# Side-chain swaps in a minibinder against a LEA-2 domain protein

The target is a late embryogenesis abundant protein of the LEA-2 subgroup from Flavobacteriaceae, or possibly one domain of it. Its site centres on a β-strand that pairs with a strand of the 92-residue binder, with neighbouring strands, loops and helices around it.

Target sequence: MIKKFLKHLLVAVIFFVFTNSCTKEVDFNQAKDLVLEPIVASDLIFFKAPAIKFNVNGVELSTVRDSVIIDLFNRDFVVENLVKAEFVFETKNSINRAFNVQVDFLDSFDALRHSFSISTLASPTNNDITVMHTEVFENASLDDLKSSNKVVLTVQALSSGALLNDNTQGRIQLKSKGIFYLKIEVSE

Starting binder: DDDFELDKPNNGEWEEELDEYFENSPEPIVFVVVRRKDGTYKVKIRVSGTEGMTEKEKEKILKIIKETVREDFGDNVEFEKIILKPSLEDEN

A model of the two together, with the target as the first chain:
């Protein structure tokens, strides 16, 4: 899809250059060597857990987990042309408790392909503490991403901060986007 | 899935961030894709470097863009915005 669009767009741009140069002979072989590098930005995941999620009937739960299927990584056009991806994560914690957020990328057989963690500090004032993280996928890690179709988030309460009970205020939140760098060689 | 759940696809919060990326990206060809809860996609496309194209040429490019995206995504696509800009660094 994007490959066909880029070929048509490229041809139009080259034609425009030729018509505006009007008096010069142009070598058609130049079109055969063109490389297009489009960028695709997409949402990834959003996660929000109020403090109450870490307490069930007066018992603190140290871990909350959820998963999502994301089919964008697996589209043939993306797999064939993707040369780099940057996943940008923003976590915001207003709970007076520290957390670790583990992000796991699994394949269709639930095998772990890639993993990283983002840690945030306790917020004694219940103001947002923001942590930005960019995970870069290149070379081997890019191959692992191309094999992945599921993302699992594991949010673990750490020992720093106050106990999580029915009166605990705040939430921990994560939002993310993917920036996908494509390289398409136009050939005739 | 009444327990903890990811809010996916997003509920508008991602669109604002992706809108900022779409407006501010220095790249000449940018697609922004938002997945909706009903399984459809909202797509925004910006192509820069169309300076000197005639209106007929611009219309042809728009047609090709729409056909290309629909070929890959099928009927599950809504084009929110397709912008052709004369140059990458247009003044606002």
């Amino acid at each position: 899809m994007i490959k066909k669009f880029l070929k048509h767009l490229l041809v139009a741009v080259i034609f425009f250059v030729f018509t505006n140069s009007c008096t010069k002979e142009v070598d058609f072989n130049q079109a055969k060597d063109l490389v297009l590098e489009p960028i695709v930005a997409s949402d990834l995941i959003f996660f929000k857990a109020p403090a109450i999620k870490f307490n069930v009937n007066g018992v603190e739960l140290s871990t909350v987990r959820d998963s999502v299927i994301i089919d964008l990584f697996n589209r043939d056009f993306v797999v064939e042309n993707l040369v780099k991806a940057e996943f940008v994560f923003e976590t915001k914690n207003s709970i007076n408790r520290a957390f670790n957020v583990q992000v796991d990328f699994l394949d269709s057989f639930d095998a772990l392909r890639h993993s990283f963690s983002i840690s945030t500090l306790a917020s004694p004032t219940n103001n947002d503490i923001t942590v930005m993280h960019t995970e870069v996928f290149e070379n081997a890690s890019l191959d692992d991403l191309k094999s992945s179709n599921k993302v699992v988030l594991t949010v673990q309460a750490l020992s720093s901060g106050a106990l999580l009970n029915d009166n605990t205020q705040g939430r921990i939140q994560l939002k993310s986007k993917g920036i996908f760098y494509l390289k398409i060689e136009v050939s005739e | 899935d009444d327990d903890f759940e990811l809010d996916k696809p997003n509920n508008g919060e991602w669109e604002e961030e992706l809108d900022e990326y779409f407006e501010n990206s220095p790249e000449p060809i940018v697609f922004v894709v938002v997945r909706r809860k009903d399984g459809t996609y909202k797509v925004k496309i910006r192509v820069s470097g169309t300076e000197g194209m005639t209106e007929k040429e611009k219309e042809k490019i728009l047609k090709i863009i729409k056909e290309t995206v629909r070929e890959d995504f099928g009927d599950n696509v809504e084009f929110e915005k397709i912008i052709l800009k004369p140059s990458l660094e247009d003044e606002n």

All structures and outcomes here come from a prediction model rather than measurement, so real binding may differ.

At the start, the binder's first strand runs along target I39 to D43. Its first helix lies across the target's sheet, its N-terminal loop reaches target F47 and D66, and its second helix meets the target's N-terminal segment. Each step makes one swap in the baseline, meaning the best design so far.

## Step 1: F4Y

Binder F4, in the N-terminal loop, rests against target F47, A49, V64 and D66. Tyrosine here is predicted to be harmless, and the baseline stays. Y4 keeps only the contact with A49, which suggests that the ranking depends little on how snugly this ring sits.

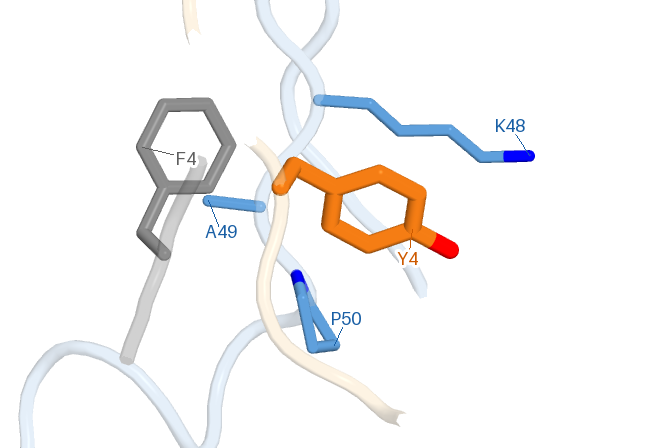
F4Y near target K48, A49 and P50, with the old side chain gray, the new one orange and target residues blue. Only one of the repeated predictions is pictured each time, with dashes for its possible hydrogen bonds; only those that persist from model to model count as bonds in the text.

## Step 2: F31T

On the binder's first strand, F31 touches target F5 and V40 while its backbone pairs with I39 and A41. With threonine the modelled interaction gets weaker, so the swap is dropped.

T31 only grazes target I39, its backbone hydrogen bonds are gone, and the binder shifts. Binder Y21 and E27 also lose I39, although P28 picks it up. Threonine generally suits strands, so the likely problem is a side chain too small and polar for this hydrophobic spot.

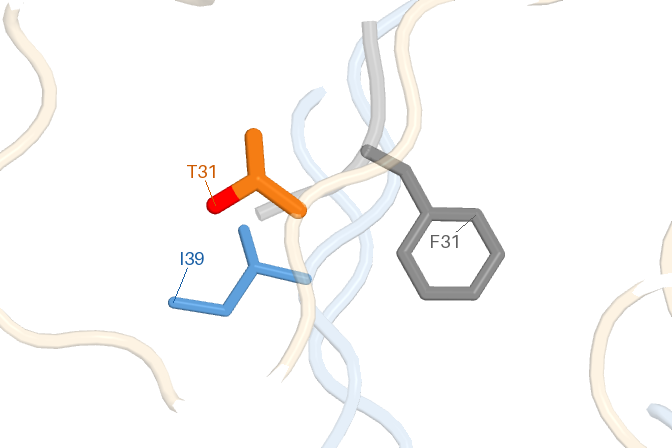
F31T beside target I39.

## Step 3: E27R

Binder E27, in the loop before the first strand, leans on target I39. Reversing its charge leaves the ranking about level, and glutamate stays. R27 keeps I39, reaches target Y181 and hydrogen-bonds to the backbone of target E37 as the binder repositions. These extra contacts bring no clear predicted benefit.

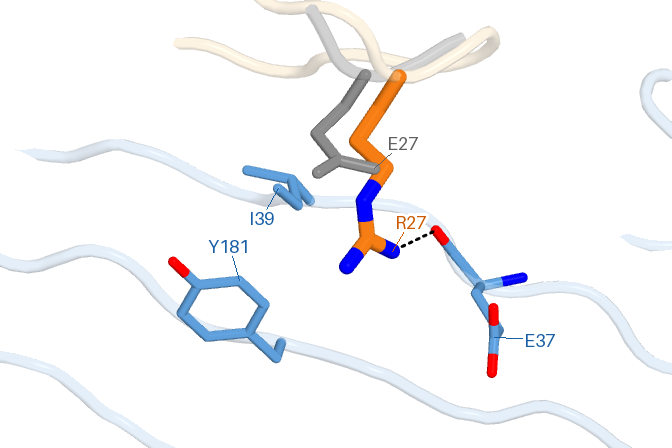
E27R with target E37, I39 and Y181.

## Step 4: F31I

Isoleucine now replaces binder F31, the strand residue whose ring meets target F5 and V40. This design ranks far higher and becomes the baseline.

I31 keeps target V40 and the backbone pairing with I39 and A41, but leaves F5. The binder settles differently, bringing its I29 against target L36 and its I64 against target L36 and V186. Isoleucine is β-branched like threonine, yet larger and fully nonpolar. Taken together, the variants suggest that this position needs hydrophobic packing without the bulk of a ring.

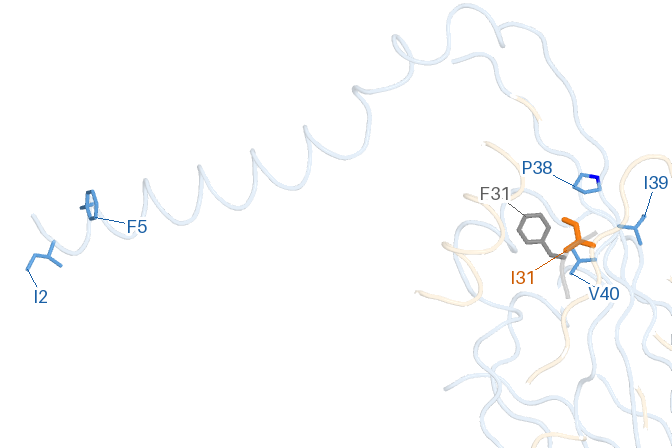
F31I among target I2, F5, P38, I39 and V40.

## Step 5: K8R

Binder K8, a loop residue, only brushes target F46. Arginine is expected to neither help nor hurt and is not kept. R8 finds no lasting partner, and binder R35 loses its backbone hydrogen bond to target D43. The position probably lies too far out for this conservative swap to matter.

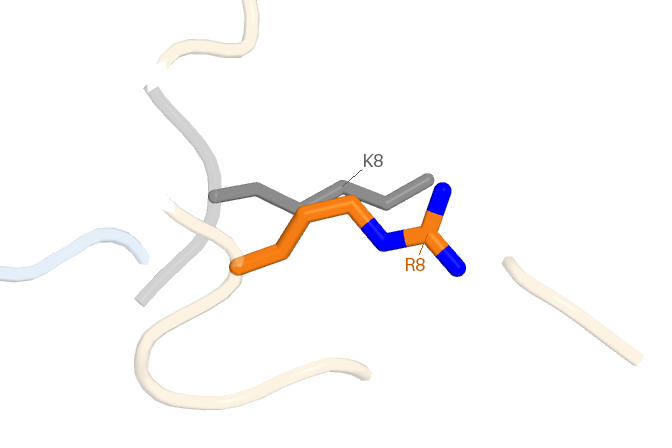
K8R, with no target residue near enough to draw.

## Step 6: I61M

In the current baseline, I61 on the binder's second helix touches target L36. The methionine variant ranks about the same, so isoleucine remains. M61 meets the same leucine, and binder L18 gains target K177. Either hydrophobic side chain seems adequate.

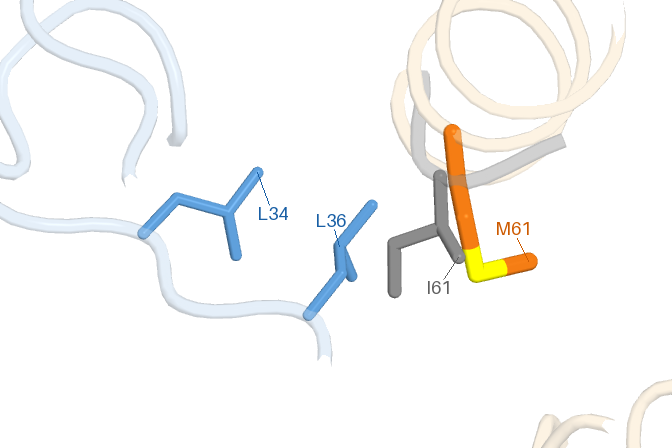
I61M next to target L34 and L36.

## Step 7: E17L

E17, on the binder's first helix, forms a salt bridge with target K177 but also sits near the like-charged target E90. Leucine is predicted to diminish binding and is set aside.

L17 makes only glancing contact with target K175. Nearby, binder W14 trades target S176 for I45 and F46, while binder E13 loses F46. The salt bridge is plausibly worth more than relief from the neighbouring negative charge, though the rearrangement may contribute too.

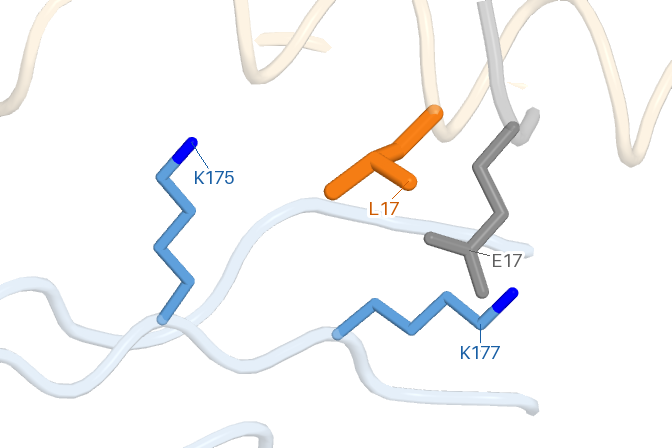
E17L with target K175 and K177.

## Step 8: L6R

Binder L6, in the N-terminal loop, nestles among target F47, D66, S67, V68 and L153. Arginine leaves the modelled interaction about as strong, and the baseline holds. R6 has no stable contact, and binder E13 loses target F46 while binder W14 loses its hydrogen bond to target S176. The contacts do not explain why these losses cost so little.

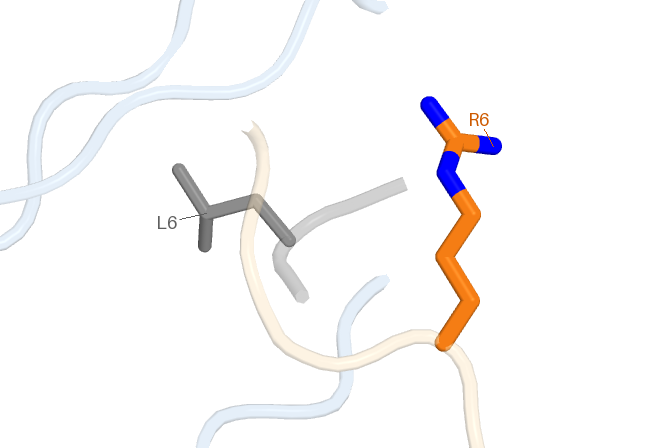
L6R, with no target residue within drawing range.

## Step 9: E5K

Binder E5, in the same loop, skims target F46 and F47. Lysine makes no appreciable difference to the ranking and is not carried forward. K5 has no persistent partner, and binder E13 and W14 lose the same contacts as in the previous step. Charge at this position appears unimportant.

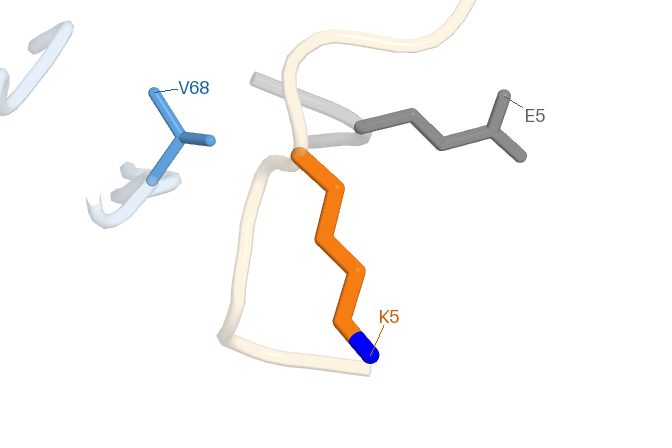
E5K shown with target V68.

## Step 10: N10H

Loop residue N10 of the binder lies at the fringe of target D43 and F46. Histidine is predicted to be neutral, leaving the baseline as it is. H10 does not settle against the target, consistent with a peripheral position.

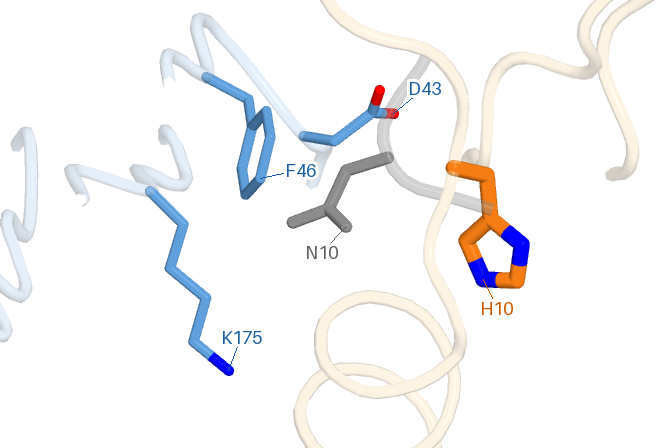
N10H near target D43, F46 and K175.

## Step 11: F4L

Binder F4 now contacts target F47, V64, R65, D66 and V155. With leucine the design ranks alongside the baseline, which keeps phenylalanine. L4 retains F47, V64 and D66 and adds a backbone hydrogen bond to D66, while binder D3 gains one to target K53. An aromatic ring seems optional here.

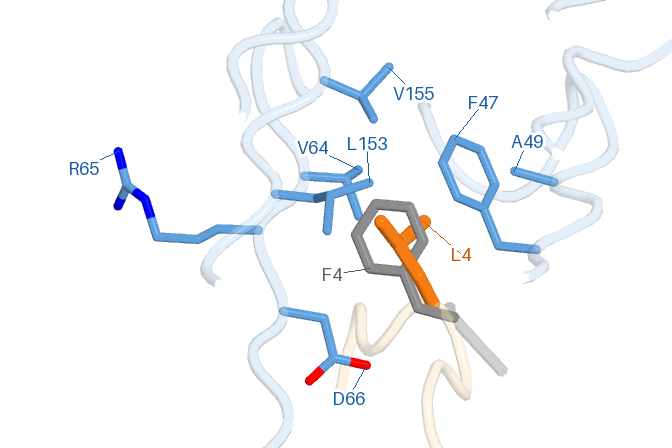
F4L among target F47, A49, V64, R65, D66, L153 and V155.

## Step 12: W14Q

W14, on the binder's first helix, covers target D43, K175, S176 and K177 and hydrogen-bonds to the S176 backbone. Glutamine is predicted to be harmless but is not adopted. Q14 preserves that bond and touches target F46 and K175, so its amide may stand in for the indole NH.

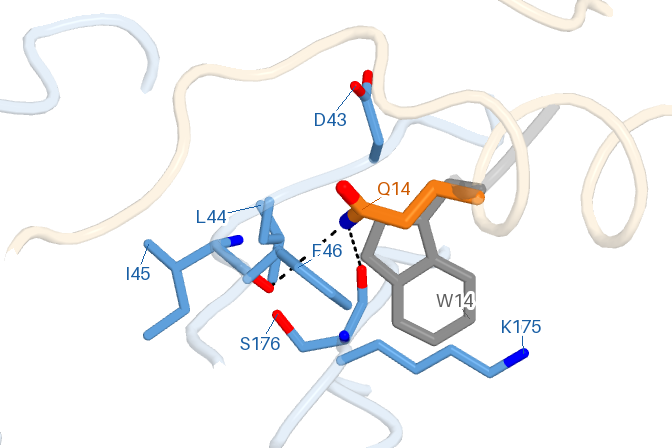
W14Q with target D43, F46, K175 and S176.

## Step 13: W14S

Serine cuts back the same binder W14, removing the ring that lies over target D43 and K175 to K177. Predicted binding hardly changes, and tryptophan stays. S14 has only faint contact with D43 and K175 and lacks the bond to S176. Apparently neither the ring nor the hydrogen bond that glutamine preserves is essential.

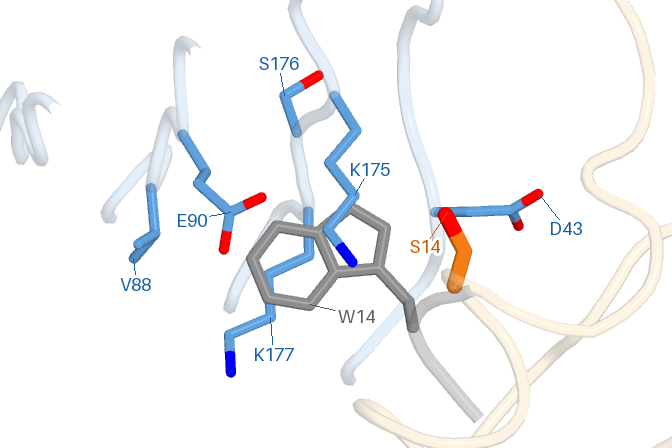
W14S with target D43, V88, E90, K175, S176 and K177.

## Step 14: D72M

Binder D72, on the second helix, touches target F77 and makes a backbone hydrogen bond to target R75. Methionine is predicted to boost binding, and it joins I31 in the baseline.

M72 keeps the bond and extends into a hydrophobic pocket formed by target V40, L72, F77, V78 and F180. Burying a carboxylate there would mean stripping away its water with little in return. A flexible, nonpolar side chain can fill the space, which probably accounts for the gain.

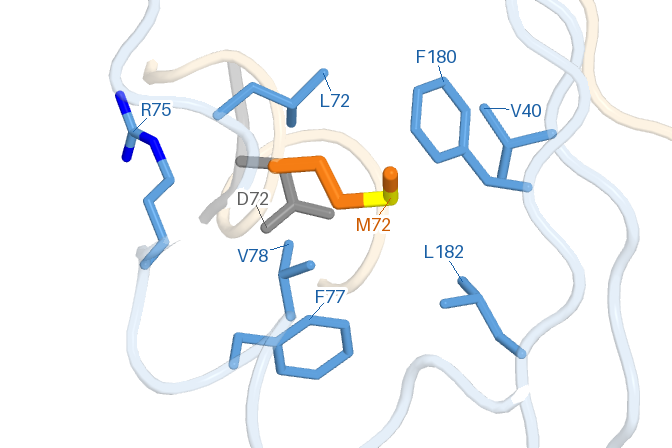
D72M among target V40, L72, R75, F77, V78, F180 and L182.

## Step 15: L6P

Binder L6 currently lies against target D66, S67, V68 and L153. Proline ranks about level and is not retained. P6 loses L153 but forms a backbone hydrogen bond with target F46; elsewhere, binder M53 and I61 reach target F28. As with arginine, the result suggests a forgiving loop position.

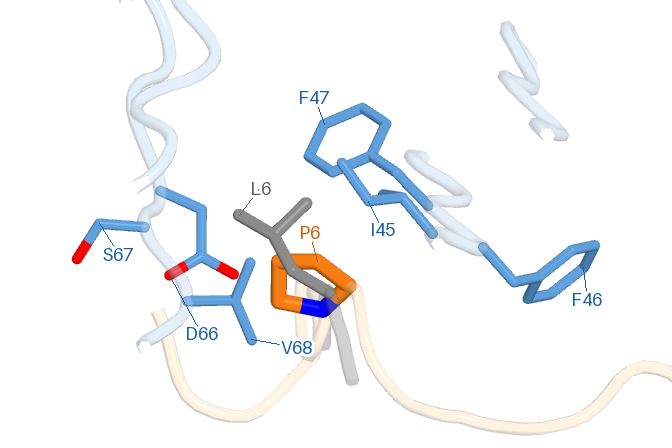
L6P beside target I45, F46, F47, D66, S67 and V68.

## Step 16: E27R

This swap returns in a binder carrying I31 and M72, where E27 still rests on target I39. The modelled interaction is essentially unchanged, so E27 remains. R27 again touches target I39 and Y181, this time without the bond to E37. A level result in both backgrounds suggests little preference for either charge.

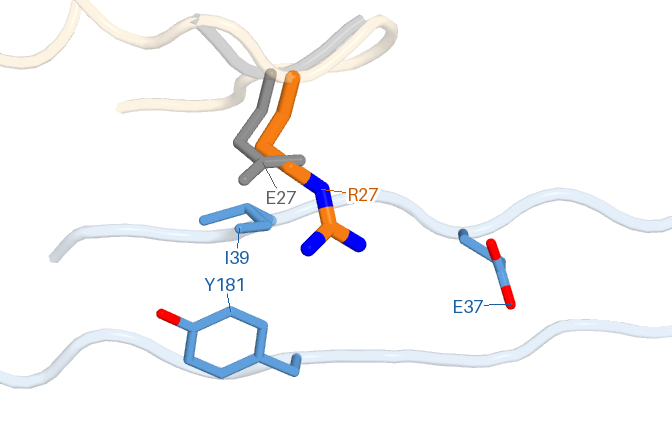
E27R alongside target E37, I39 and Y181.

## Step 17: E71K

E71, on the binder's second helix, contacts target F77 and makes a backbone hydrogen bond to target R75. Lysine is expected to have little effect, and the baseline stands. K71 loses the bond but stays against F77, perhaps because either residue can offer the ring its aliphatic stem.

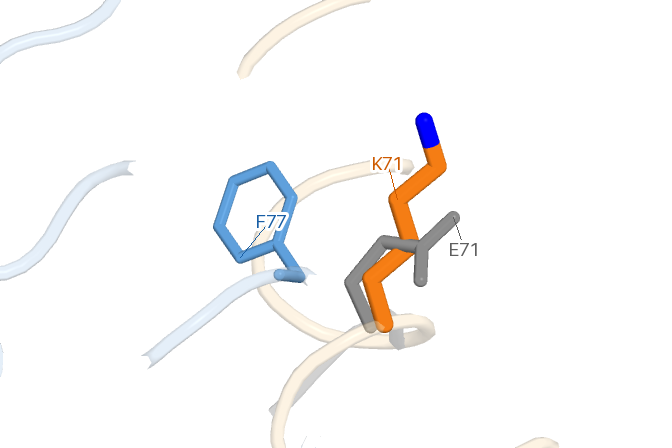
E71K next to target F77.

## The resulting design

The best design carries F31I and D72M. It ranks far higher than the start, and its interface is predicted with confidence.

Final binder: DDDFELDKPNNGEWEEELDEYFENSPEPIVIVVVRRKDGTYKVKIRVSGTEGMTEKEKEKILKIIKETVREMFGDNVEFEKIILKPSLEDEN

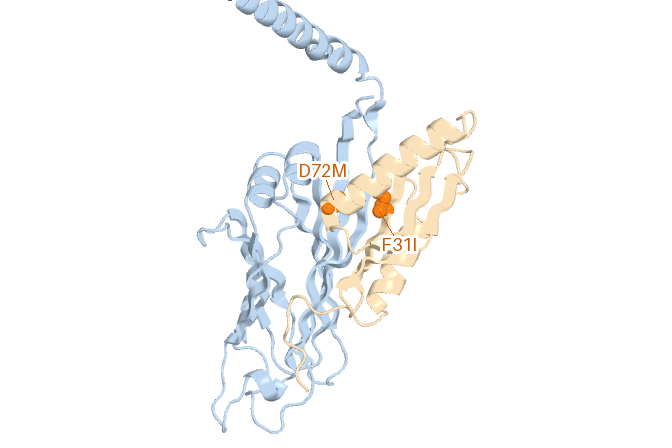
The final complex, with the target pale blue, the binder pale orange and the side chains that differ from the start as orange spheres.

## What this target wants from a binder

The predictions favor strand pairing backed by well-fitted hydrophobic side chains. Binder I29, I31, V33 and R35 supply backbone hydrogen bonds along target I39 to D43. At binder position 31, compact, nonpolar isoleucine ranks well above phenylalanine, while threonine ranks below it. At position 72, methionine is preferred to aspartate for the pocket around target V40, F77 and F180, with binder I64, T68 and F73 packing nearby.

On the first helix, the predictions favor keeping binder E17 acidic, opposite target K175 and K177. Binder positions 14, 27, 61 and 71 and the N-terminal loop tolerate the single swaps tried, even when contacts come or go. The changes to avoid are a small polar residue at 31 and a hydrophobic replacement for the salt bridge at 17.